A binder for this site on a DUF6894 family protein from an unclassified Bradyrhizobium must accommodate charged and nonpolar chemistry side by side. The surface, formed by helix, strands and loops, is rich in carboxylates, with hydrophobic side chains, a lysine and a glutamine among them. Covering it sheds water from groups that then need new partners. Every structure and every effect on binding described here is computed rather than measured.

Target sequence: MSLFYFDIWDGESLVVDEEGLDLASRRAAEIEAALSLADIAKQLEPFDSSDGLAIIVRDASGPVSRATFIGERVRQVN

Starting nanobody (VHH): DVQLQASGGGSVQAGGSLRLSCVASQNISSFSSMGWYRQVPGSQRERVALIVRRFILHAGSVEGRFTISRDNAKNSIYLQMNNLKPEDSAVYYCRAYVGQYYWGQGTQVTVSS

Structure prediction before any mutation:
Amino acid sequence: MSLFYFDIWDGESLVVDEEGLDLASRRAAEIEAALSLADIAKQLEPFDSSDGLAIIVRDASGPVSRATFIGERVRQVN
Amino acid sequence: DVQLQASGGGSVQAGGSLRLSCVASQNISSFSSMGWYRQVPGSQRERVALIVRRFILHAGSVEGRFTISRDNAKNSIYLQMNNLKPEDSAVYYCRAYVGQYYWGQGTQVTVSS
């Protein structure tokens, strides 16, 4: 078990995770980040943000992974 | 079907504090999200603070002044509002997501300058 931190970029500001989660591996932390990002994207209308959404996974040594969701409207729909 | 009851609104002077409560009719530990929205007449509801899974997100305009929290034992979320400003005046709504969105009745917050 290792302690991982999940900072979230919500399209406007970065929210630093100071509590963290104990997880079995870096891969488990990356899966948690991906699942959390999907749930957050559902709630935040990420197609309205030019910067998208991101979760930065950190361990004791610093950032190890970044999960990013970017929604892009490529054609106007009427 | 989930029912949400919001309370704790009222009138305060600018710089004051209020604490909103929202009680759910079901155990909230399994809810995908819960949060607070606000609306002034003539505008759309805007997100104030949101809990999604273990993540807490506050709108930039309230960051550092408002804090959302959850108490699973009481099936409740709260919004601690400090350093209130006249522009915070609105009807505040609790919302939950459990397969679909559920809204509570609003509670009025009025901040006088």

Residues are numbered sequentially along each chain, not by an antibody scheme, and all mutations are in the binder.

In the starting model, the binder's CDR2 spans the site. Its Arg53 forms salt bridges with target Glu32 and Asp39, and its Arg54 with target Asp17, while Val52, Phe55 and Leu57 lie against helix and strand side chains. Binder Ser33 and Arg95 hydrogen-bond to target Gln43, and binder Tyr97 to target Lys42. Each mutant is built on the best design so far and compared with it.

## Mutant 1: Tyr101Phe

Tyr101Phe leaves predicted affinity essentially unchanged. With or without its hydroxyl, this CDR3 ring only grazes target Lys42 and Gln43, so the hydroxyl appears to contribute little. The starting design is kept.

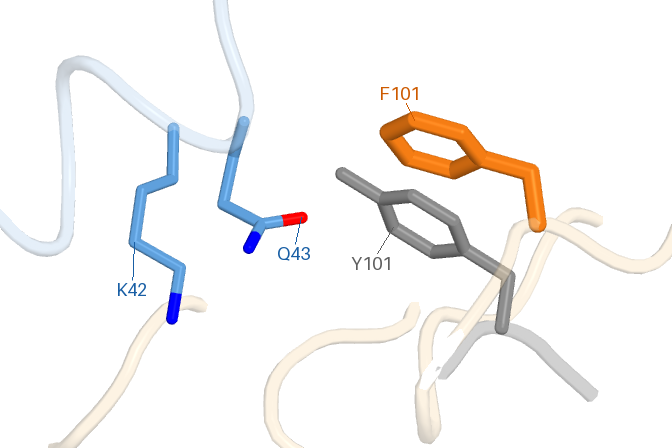
Tyr101Phe beside target Lys42 and Gln43, with the old side chain in gray, the new in orange and target residues in blue. In every panel, a dashed line is a polar contact in that particular model; only those that persist from model to model count as bonds in the text.

## Mutant 2: Met34Val

Predicted affinity holds steady with Met34Val. Neither side chain at this CDR1 position makes lasting contact with the target. Packing shifts elsewhere, with binder Tyr37 reaching target Glu45 and Phe47, but brings no net benefit, and the mutation is dropped.

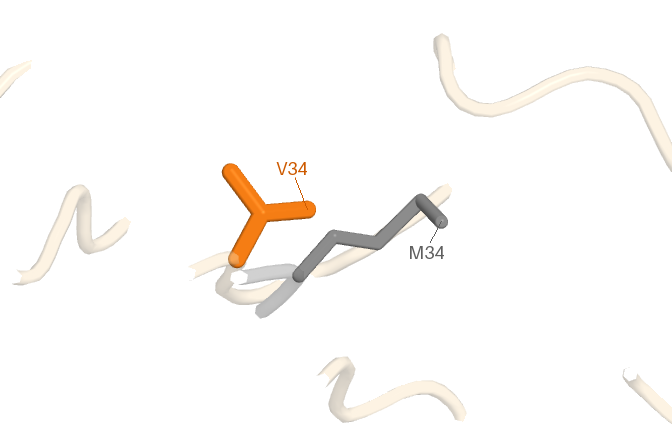
Met34Val, with no target residue near enough to draw.

## Mutant 3: Val52Glu+Arg53Gln+Tyr101Ser

With Val52Glu+Arg53Gln+Tyr101Ser, predicted affinity falls. No reliable complex is modelled, so only the earlier contacts offer clues. Glu52 would bring a carboxylate close to target Asp39, and neutral Gln53 cannot reproduce arginine's salt bridges. Either could be responsible, and Ser101 is not excluded. The starting design stays.

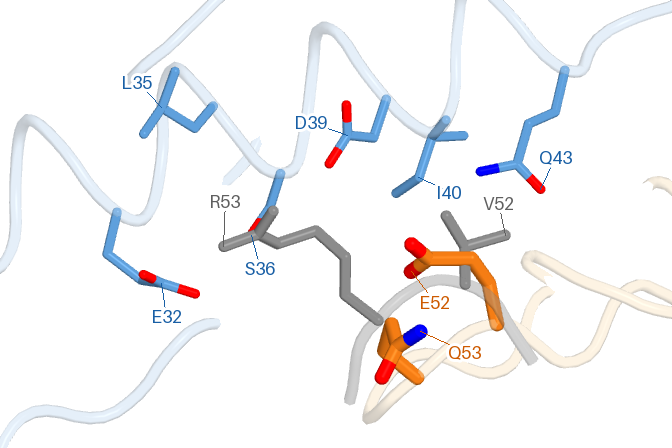
Val52Glu and Arg53Gln with target Glu32, Leu35, Ser36, Asp39, Ile40 and Gln43.

## Mutant 4: Arg54His+His58Asn

Arg54His+His58Asn lowers predicted affinity and leaves the binding geometry uncertain. Arg54 pairs with target Asp17 and rests on Leu21, whereas His58 only brushes target Asp10. Replacing arginine with a shorter, mostly neutral histidine is thus the likelier cause. Neither mutation is kept.

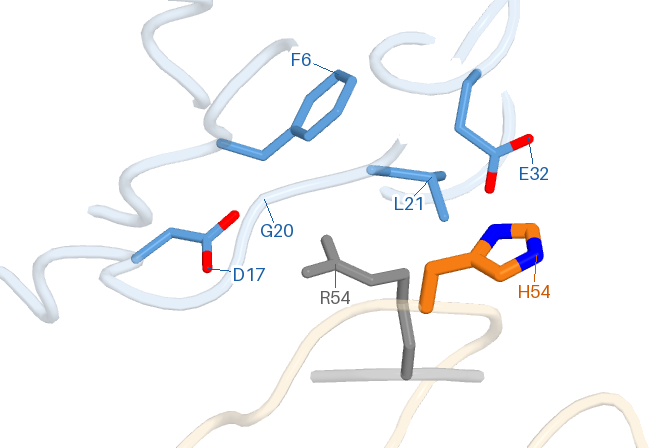
Arg54His with target Phe6, Asp17, Gly20, Leu21 and Glu32.

## Mutant 5: Tyr97Asp

Predicted affinity rises with Tyr97Asp. In CDR3, tyrosine lies against target Lys42 and hydrogen-bonds to it; aspartate instead forms a salt bridge with that lysine and adds a hydrogen bond to target Gln43. Although the site is acidic overall, this spot offers a positive charge, which a carboxylate seems to exploit better than a ring. This becomes the best design so far.

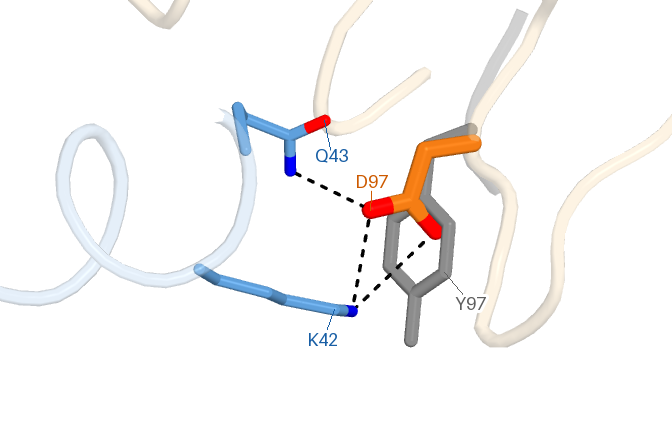
Tyr97Asp with target Lys42 and Gln43.

## Mutant 6: Arg53Glu+Phe55Tyr

Arg53Glu+Phe55Tyr causes a steep fall in predicted affinity, with no dependable model of the complex. Glu53 reverses a charge that pairs with target Glu32 and Asp39, probably turning attraction into repulsion. Tyr55 adds a hydroxyl where phenylalanine meets target Phe6, Ile8 and Ser36, which may also cost something. Both are discarded.

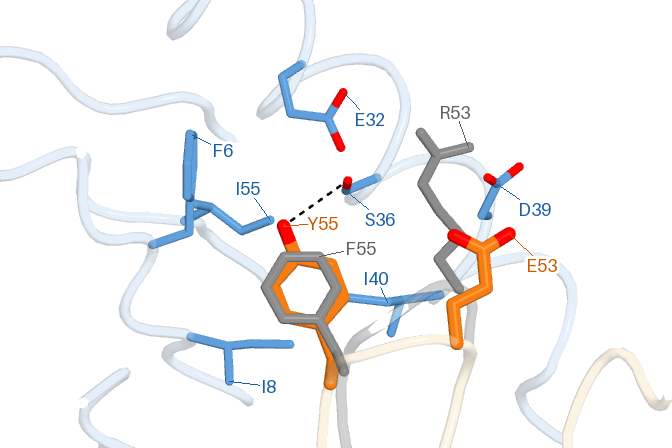
Arg53Glu and Phe55Tyr with target Phe6, Ile8, Glu32, Ser36, Asp39, Ile40 and Ile55.

## Mutant 7: Val52Tyr

Val52Tyr raises predicted affinity. Tyrosine keeps valine's packing against Asp39, Ile40 and Gln43 of the target helix and adds a hydrogen bond to Asp39, plausibly suiting a patch that is both nonpolar and charged. Binder Arg53 gives up its salt bridge to Asp39, while binder Tyr37, Gln44 and Arg45 gain contact with target Phe47, so the benefit may not be purely local. Tyr52 is carried forward.

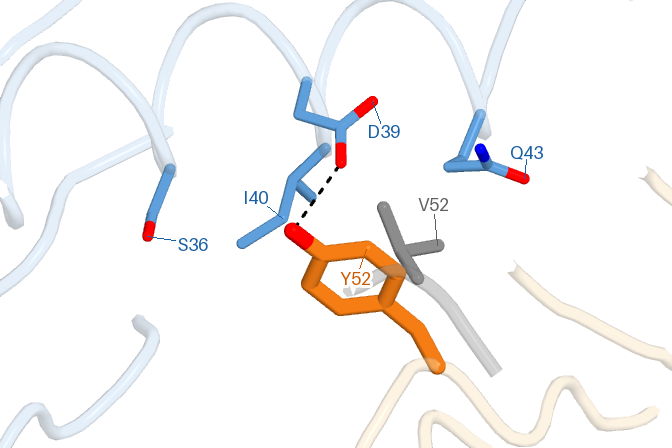
Val52Tyr with target Ser36, Asp39, Ile40 and Gln43.

## Mutant 8: Ile56Met

On introducing Ile56Met, predicted affinity falls. Both side chains make only glancing contact with target Val15. Binder Leu57 gains packing on target Ile8 and binder Tyr52 loses it on target Gln43, but these shifts do not clearly explain the decline. Ile56 is retained.

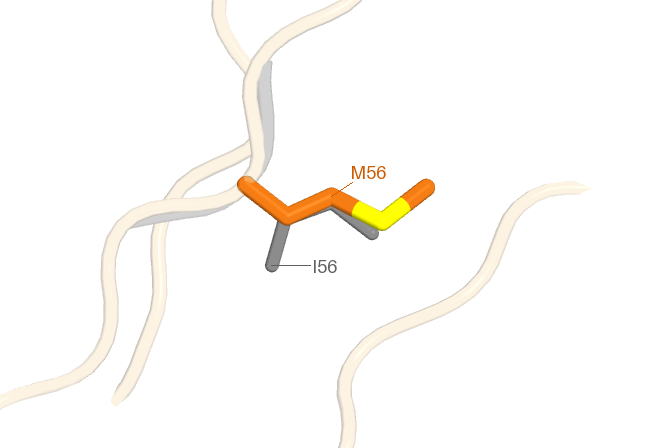
Ile56Met, with no target residue close enough to show.

## Mutant 9: Leu57Phe+Tyr101Phe

Leu57Phe+Tyr101Phe produces a rise in predicted affinity. Leu57 scarcely reaches target Ile8, Asp10 and Val15, whereas the larger phenylalanine sits against them. Phe101 trades tyrosine's hydrogen bond to the backbone of target Lys42 for packing on Lys42 and Gln43, and the contacts with target Phe47 disappear. Tyr101Phe alone made no difference earlier, which points toward Phe57, but the background has since changed and the credit remains uncertain. Both are adopted.

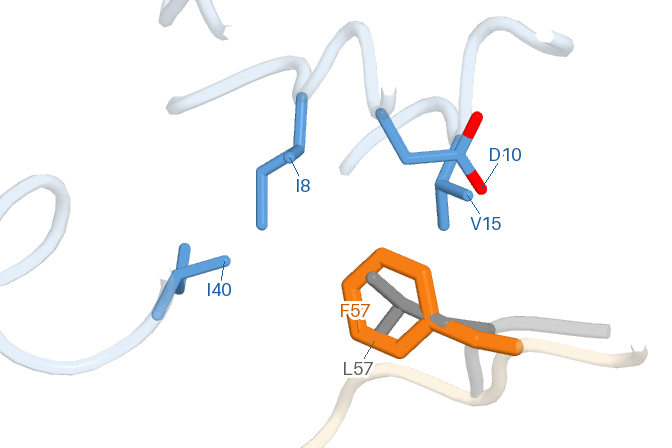
Leu57Phe with target Ile8, Asp10, Val15 and Ile40.

## Mutant 10: Ser32Gly+His58Tyr+Gln100Glu

Predicted affinity rises with Ser32Gly+His58Tyr+Gln100Glu. None of these positions engages the target steadily, before or after. The backbone of binder Gly99 gains a hydrogen bond to target Lys42, while binder Leu50 loses its packing on target Gln43. A subtle repositioning of the loops is possible, but the contacts single out no mutation. All three enter the best design so far.

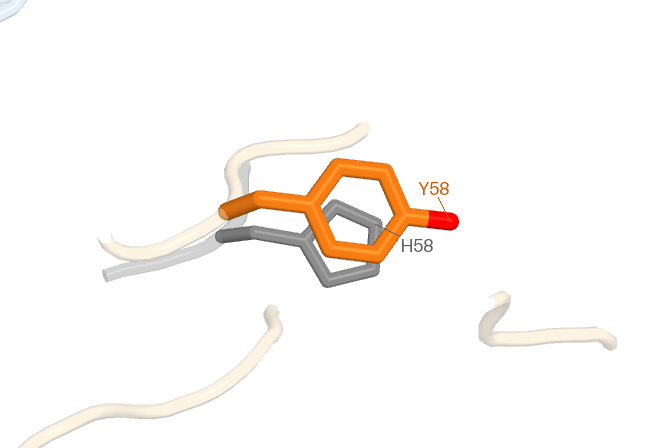
His58Tyr, with no target residue within drawing range.

## Mutant 11: Arg54Lys+Ile56Phe+Phe101Asp

With Arg54Lys+Ile56Phe+Phe101Asp, predicted affinity falls sharply and the binder cannot be placed reliably. Lysine preserves the charge but lacks the reach and flat guanidinium with which Arg54 engages target Asp17, Glu19 and Leu21. Phe56 adds bulk, and Asp101 removes the ring lying on target Lys42 and Gln43. Any of these may contribute, and none is kept.

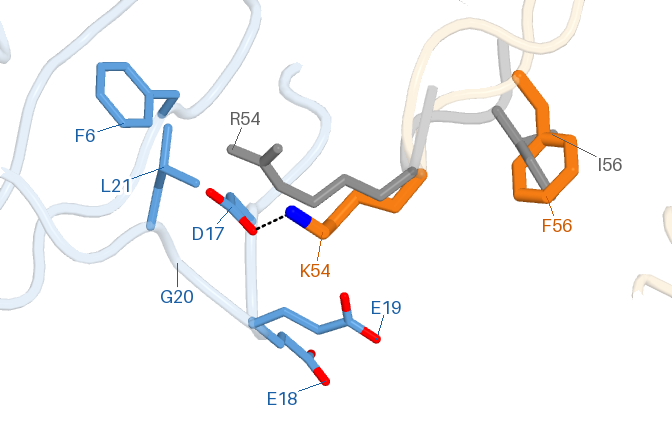
Arg54Lys and Ile56Phe with target Phe6, Asp17, Glu18, Glu19, Gly20 and Leu21.

## Mutant 12: Arg54Leu+Phe101His

A large fall in predicted affinity follows Arg54Leu+Phe101His, and no trustworthy complex emerges. Leucine might still touch target Leu21 but cannot form a salt bridge with Asp17. Histidine offers target Lys42 and Gln43 a smaller, more polar ring. The effects cannot be separated, and the pair is set aside.

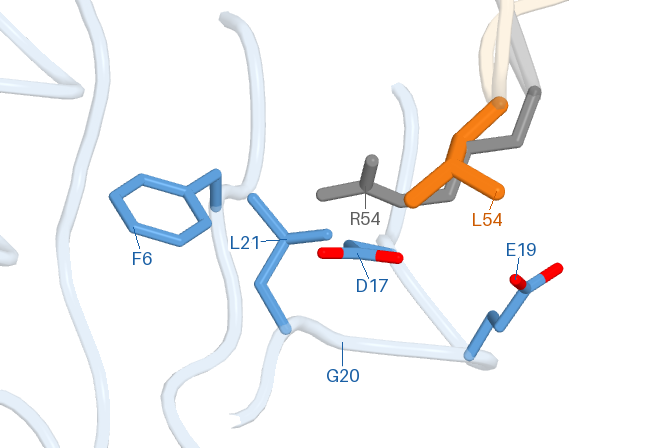
Arg54Leu, overlaid on the earlier design's pose, with target Phe6, Asp17, Glu19, Gly20 and Leu21.

## Mutant 13: Ser33Tyr+Ala59Asn+Phe101Thr

Ser33Tyr+Ala59Asn+Phe101Thr greatly lowers predicted affinity, leaving the binding mode unresolved. Tyrosine may not fit where the small Ser33 hydrogen-bonds to target Gln43, and Thr101 removes an aromatic contact with the same residue. Ala59 lies only at the fringe, by target Glu12. The best design so far is unchanged.

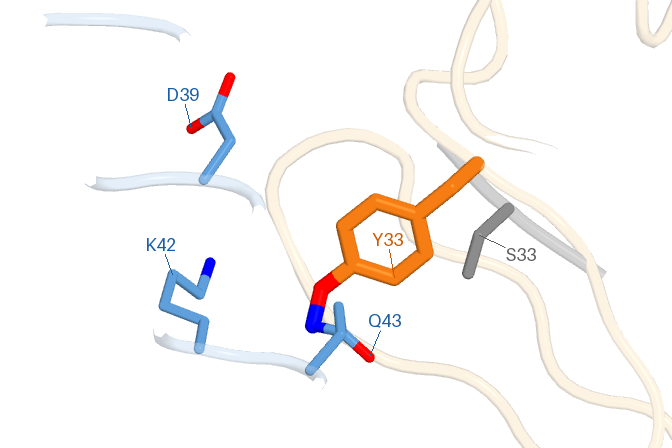
Ser33Tyr with target Asp39, Lys42 and Gln43.

## Mutant 14: Leu50Phe+Arg53His+Arg54His

Predicted affinity falls steeply with Leu50Phe+Arg53His+Arg54His, for which no credible complex is obtained. The histidines probably forfeit the salt bridges to target Glu32 and Asp17 together. Phe50 also enlarges a side chain that just skims target Gln43 and Leu44, with unknown effect. None is carried forward.

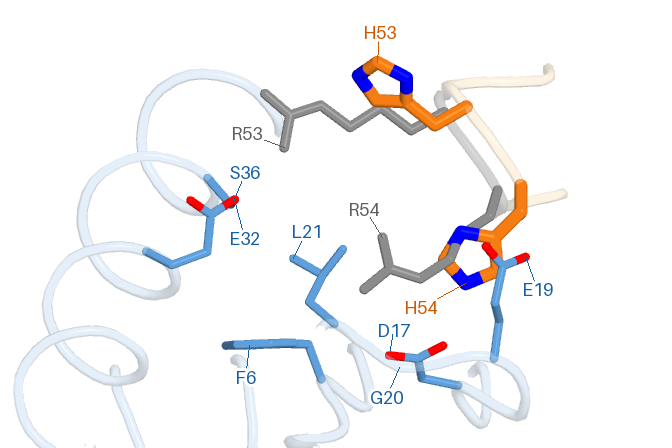
Arg53His and Arg54His, overlaid on the earlier design's pose, with target Phe6, Asp17, Glu19, Gly20, Leu21, Glu32 and Ser36.

## Mutant 15: Tyr52Val

The reversion Tyr52Val brings a large fall in predicted affinity. Valine still lies against target Asp39, Ile40 and Gln43, but the hydrogen bond to Asp39 is gone. Binder Arg53 and Phe55 gain packing on target Ser36, while binder Arg54, Phe55 and Phe57 lose it on target Glu19, Asp17 and Val15, respectively. Tyrosine may therefore help seat the whole CDR2 loop, and it stays.

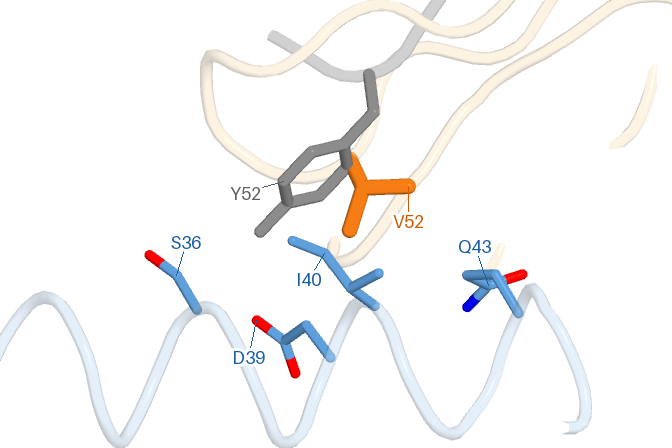
Tyr52Val with target Ser36, Asp39, Ile40 and Gln43.

## Mutant 16: Ala59Ser

Ala59Ser has no appreciable effect on predicted affinity. Serine, like alanine, makes only marginal contact with target Glu12, and its hydroxyl gains no hydrogen bond to the target. Ala59 remains.

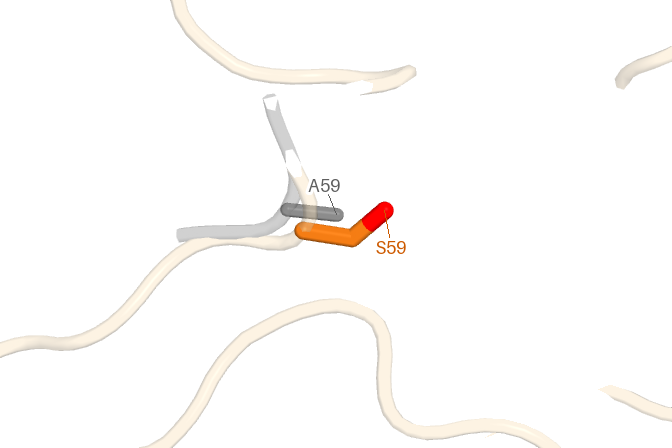
Ala59Ser, with no target residue near enough to appear.

## Mutant 17: Tyr52Asn+Arg54Lys

Under Tyr52Asn+Arg54Lys, predicted affinity falls heavily and the binder's placement becomes uncertain. Asparagine can hydrogen-bond but probably cannot match tyrosine's reach and packing across target Asp39, Ile40 and Gln43. Since removing Tyr52 alone is already costly, this mutant does not settle whether lysine can serve opposite target Asp17. Both mutations are dropped.

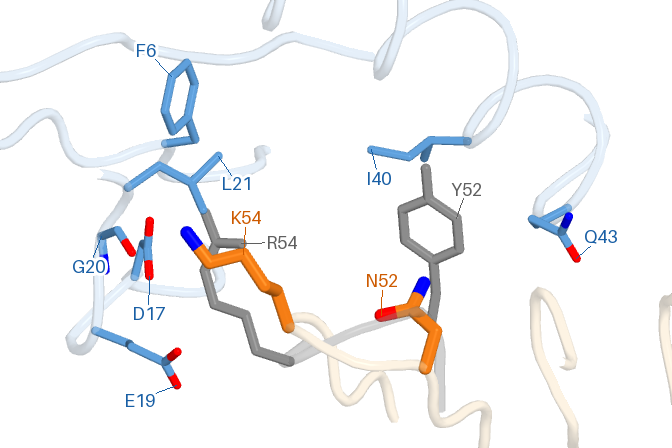
Tyr52Asn and Arg54Lys, overlaid on the earlier design's pose, with target Phe6, Asp17, Glu19, Gly20, Leu21, Ile40 and Gln43.

## Mutant 18: Ser33Lys

Ser33Lys sharply reduces predicted affinity and yields no reliable complex. A long, charged side chain replaces the short one that hydrogen-bonds to target Gln43. Crowding is a plausible cause, consistent with the earlier mutant containing Tyr33, although the added charge may matter too. Ser33 is kept.

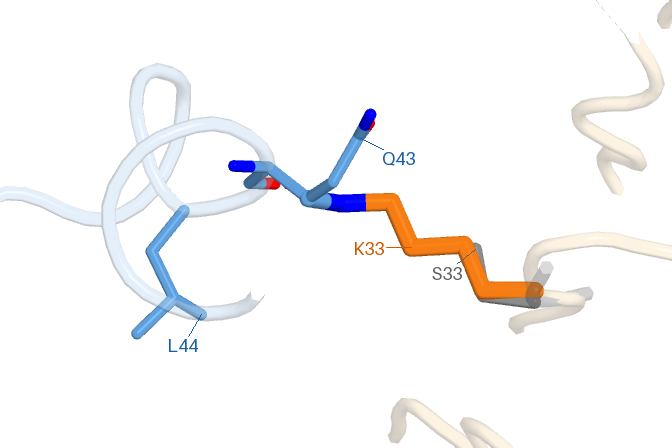
Ser33Lys with target Gln43 and Leu44.

## The final design

The best design overall is mutant 10, which carries Ser32Gly+Val52Tyr+Leu57Phe+His58Tyr+Tyr97Asp+Gln100Glu+Tyr101Phe. Its predicted affinity is far above that of the starting design, and its interface is modelled with confidence.

Final sequence: DVQLQASGGGSVQAGGSLRLSCVASQNISSFGSMGWYRQVPGSQRERVALIYRRFIFYAGSVEGRFTISRDNAKNSIYLQMNNLKPEDSAVYYCRADVGEFYWGQGTQVTVSS

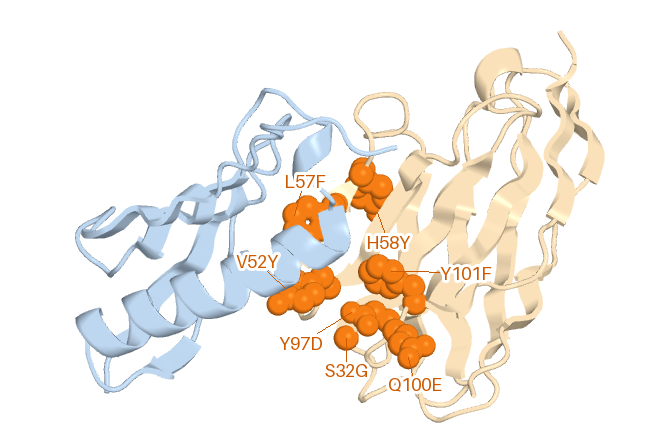
The final complex, with the target in pale blue, the binder in pale orange and side chains that differ from the start as orange spheres.

## What the target asks of a binder

Along the target helix, the predictions favor tyrosine at binder position 52, where it covers target Ile40 and Gln43 and hydrogen-bonds to Asp39. They also favor aspartate at position 97 to pair with target Lys42, despite the like charge of Asp39 nearby. Single mutations support both choices. Target Gln43 is further held by binder Ser33, Arg95 and Phe101, and position 33 appears to need a small polar side chain.

Across the rest of the site, the models favor arginines at binder positions 53 and 54, facing target Glu32 and Asp17, and phenylalanines at 55 and 57 over target Ile8 and Val15. This evidence is less direct, because those positions change only in combination with others.

The predictions argue against shrinking Tyr52, enlarging Ser33 or placing methionine at position 56. More tentatively, they disfavor replacing either CDR2 arginine, introducing carboxylates opposite the acidic residues of the target helix, or exchanging the ring at position 101 for a smaller polar group.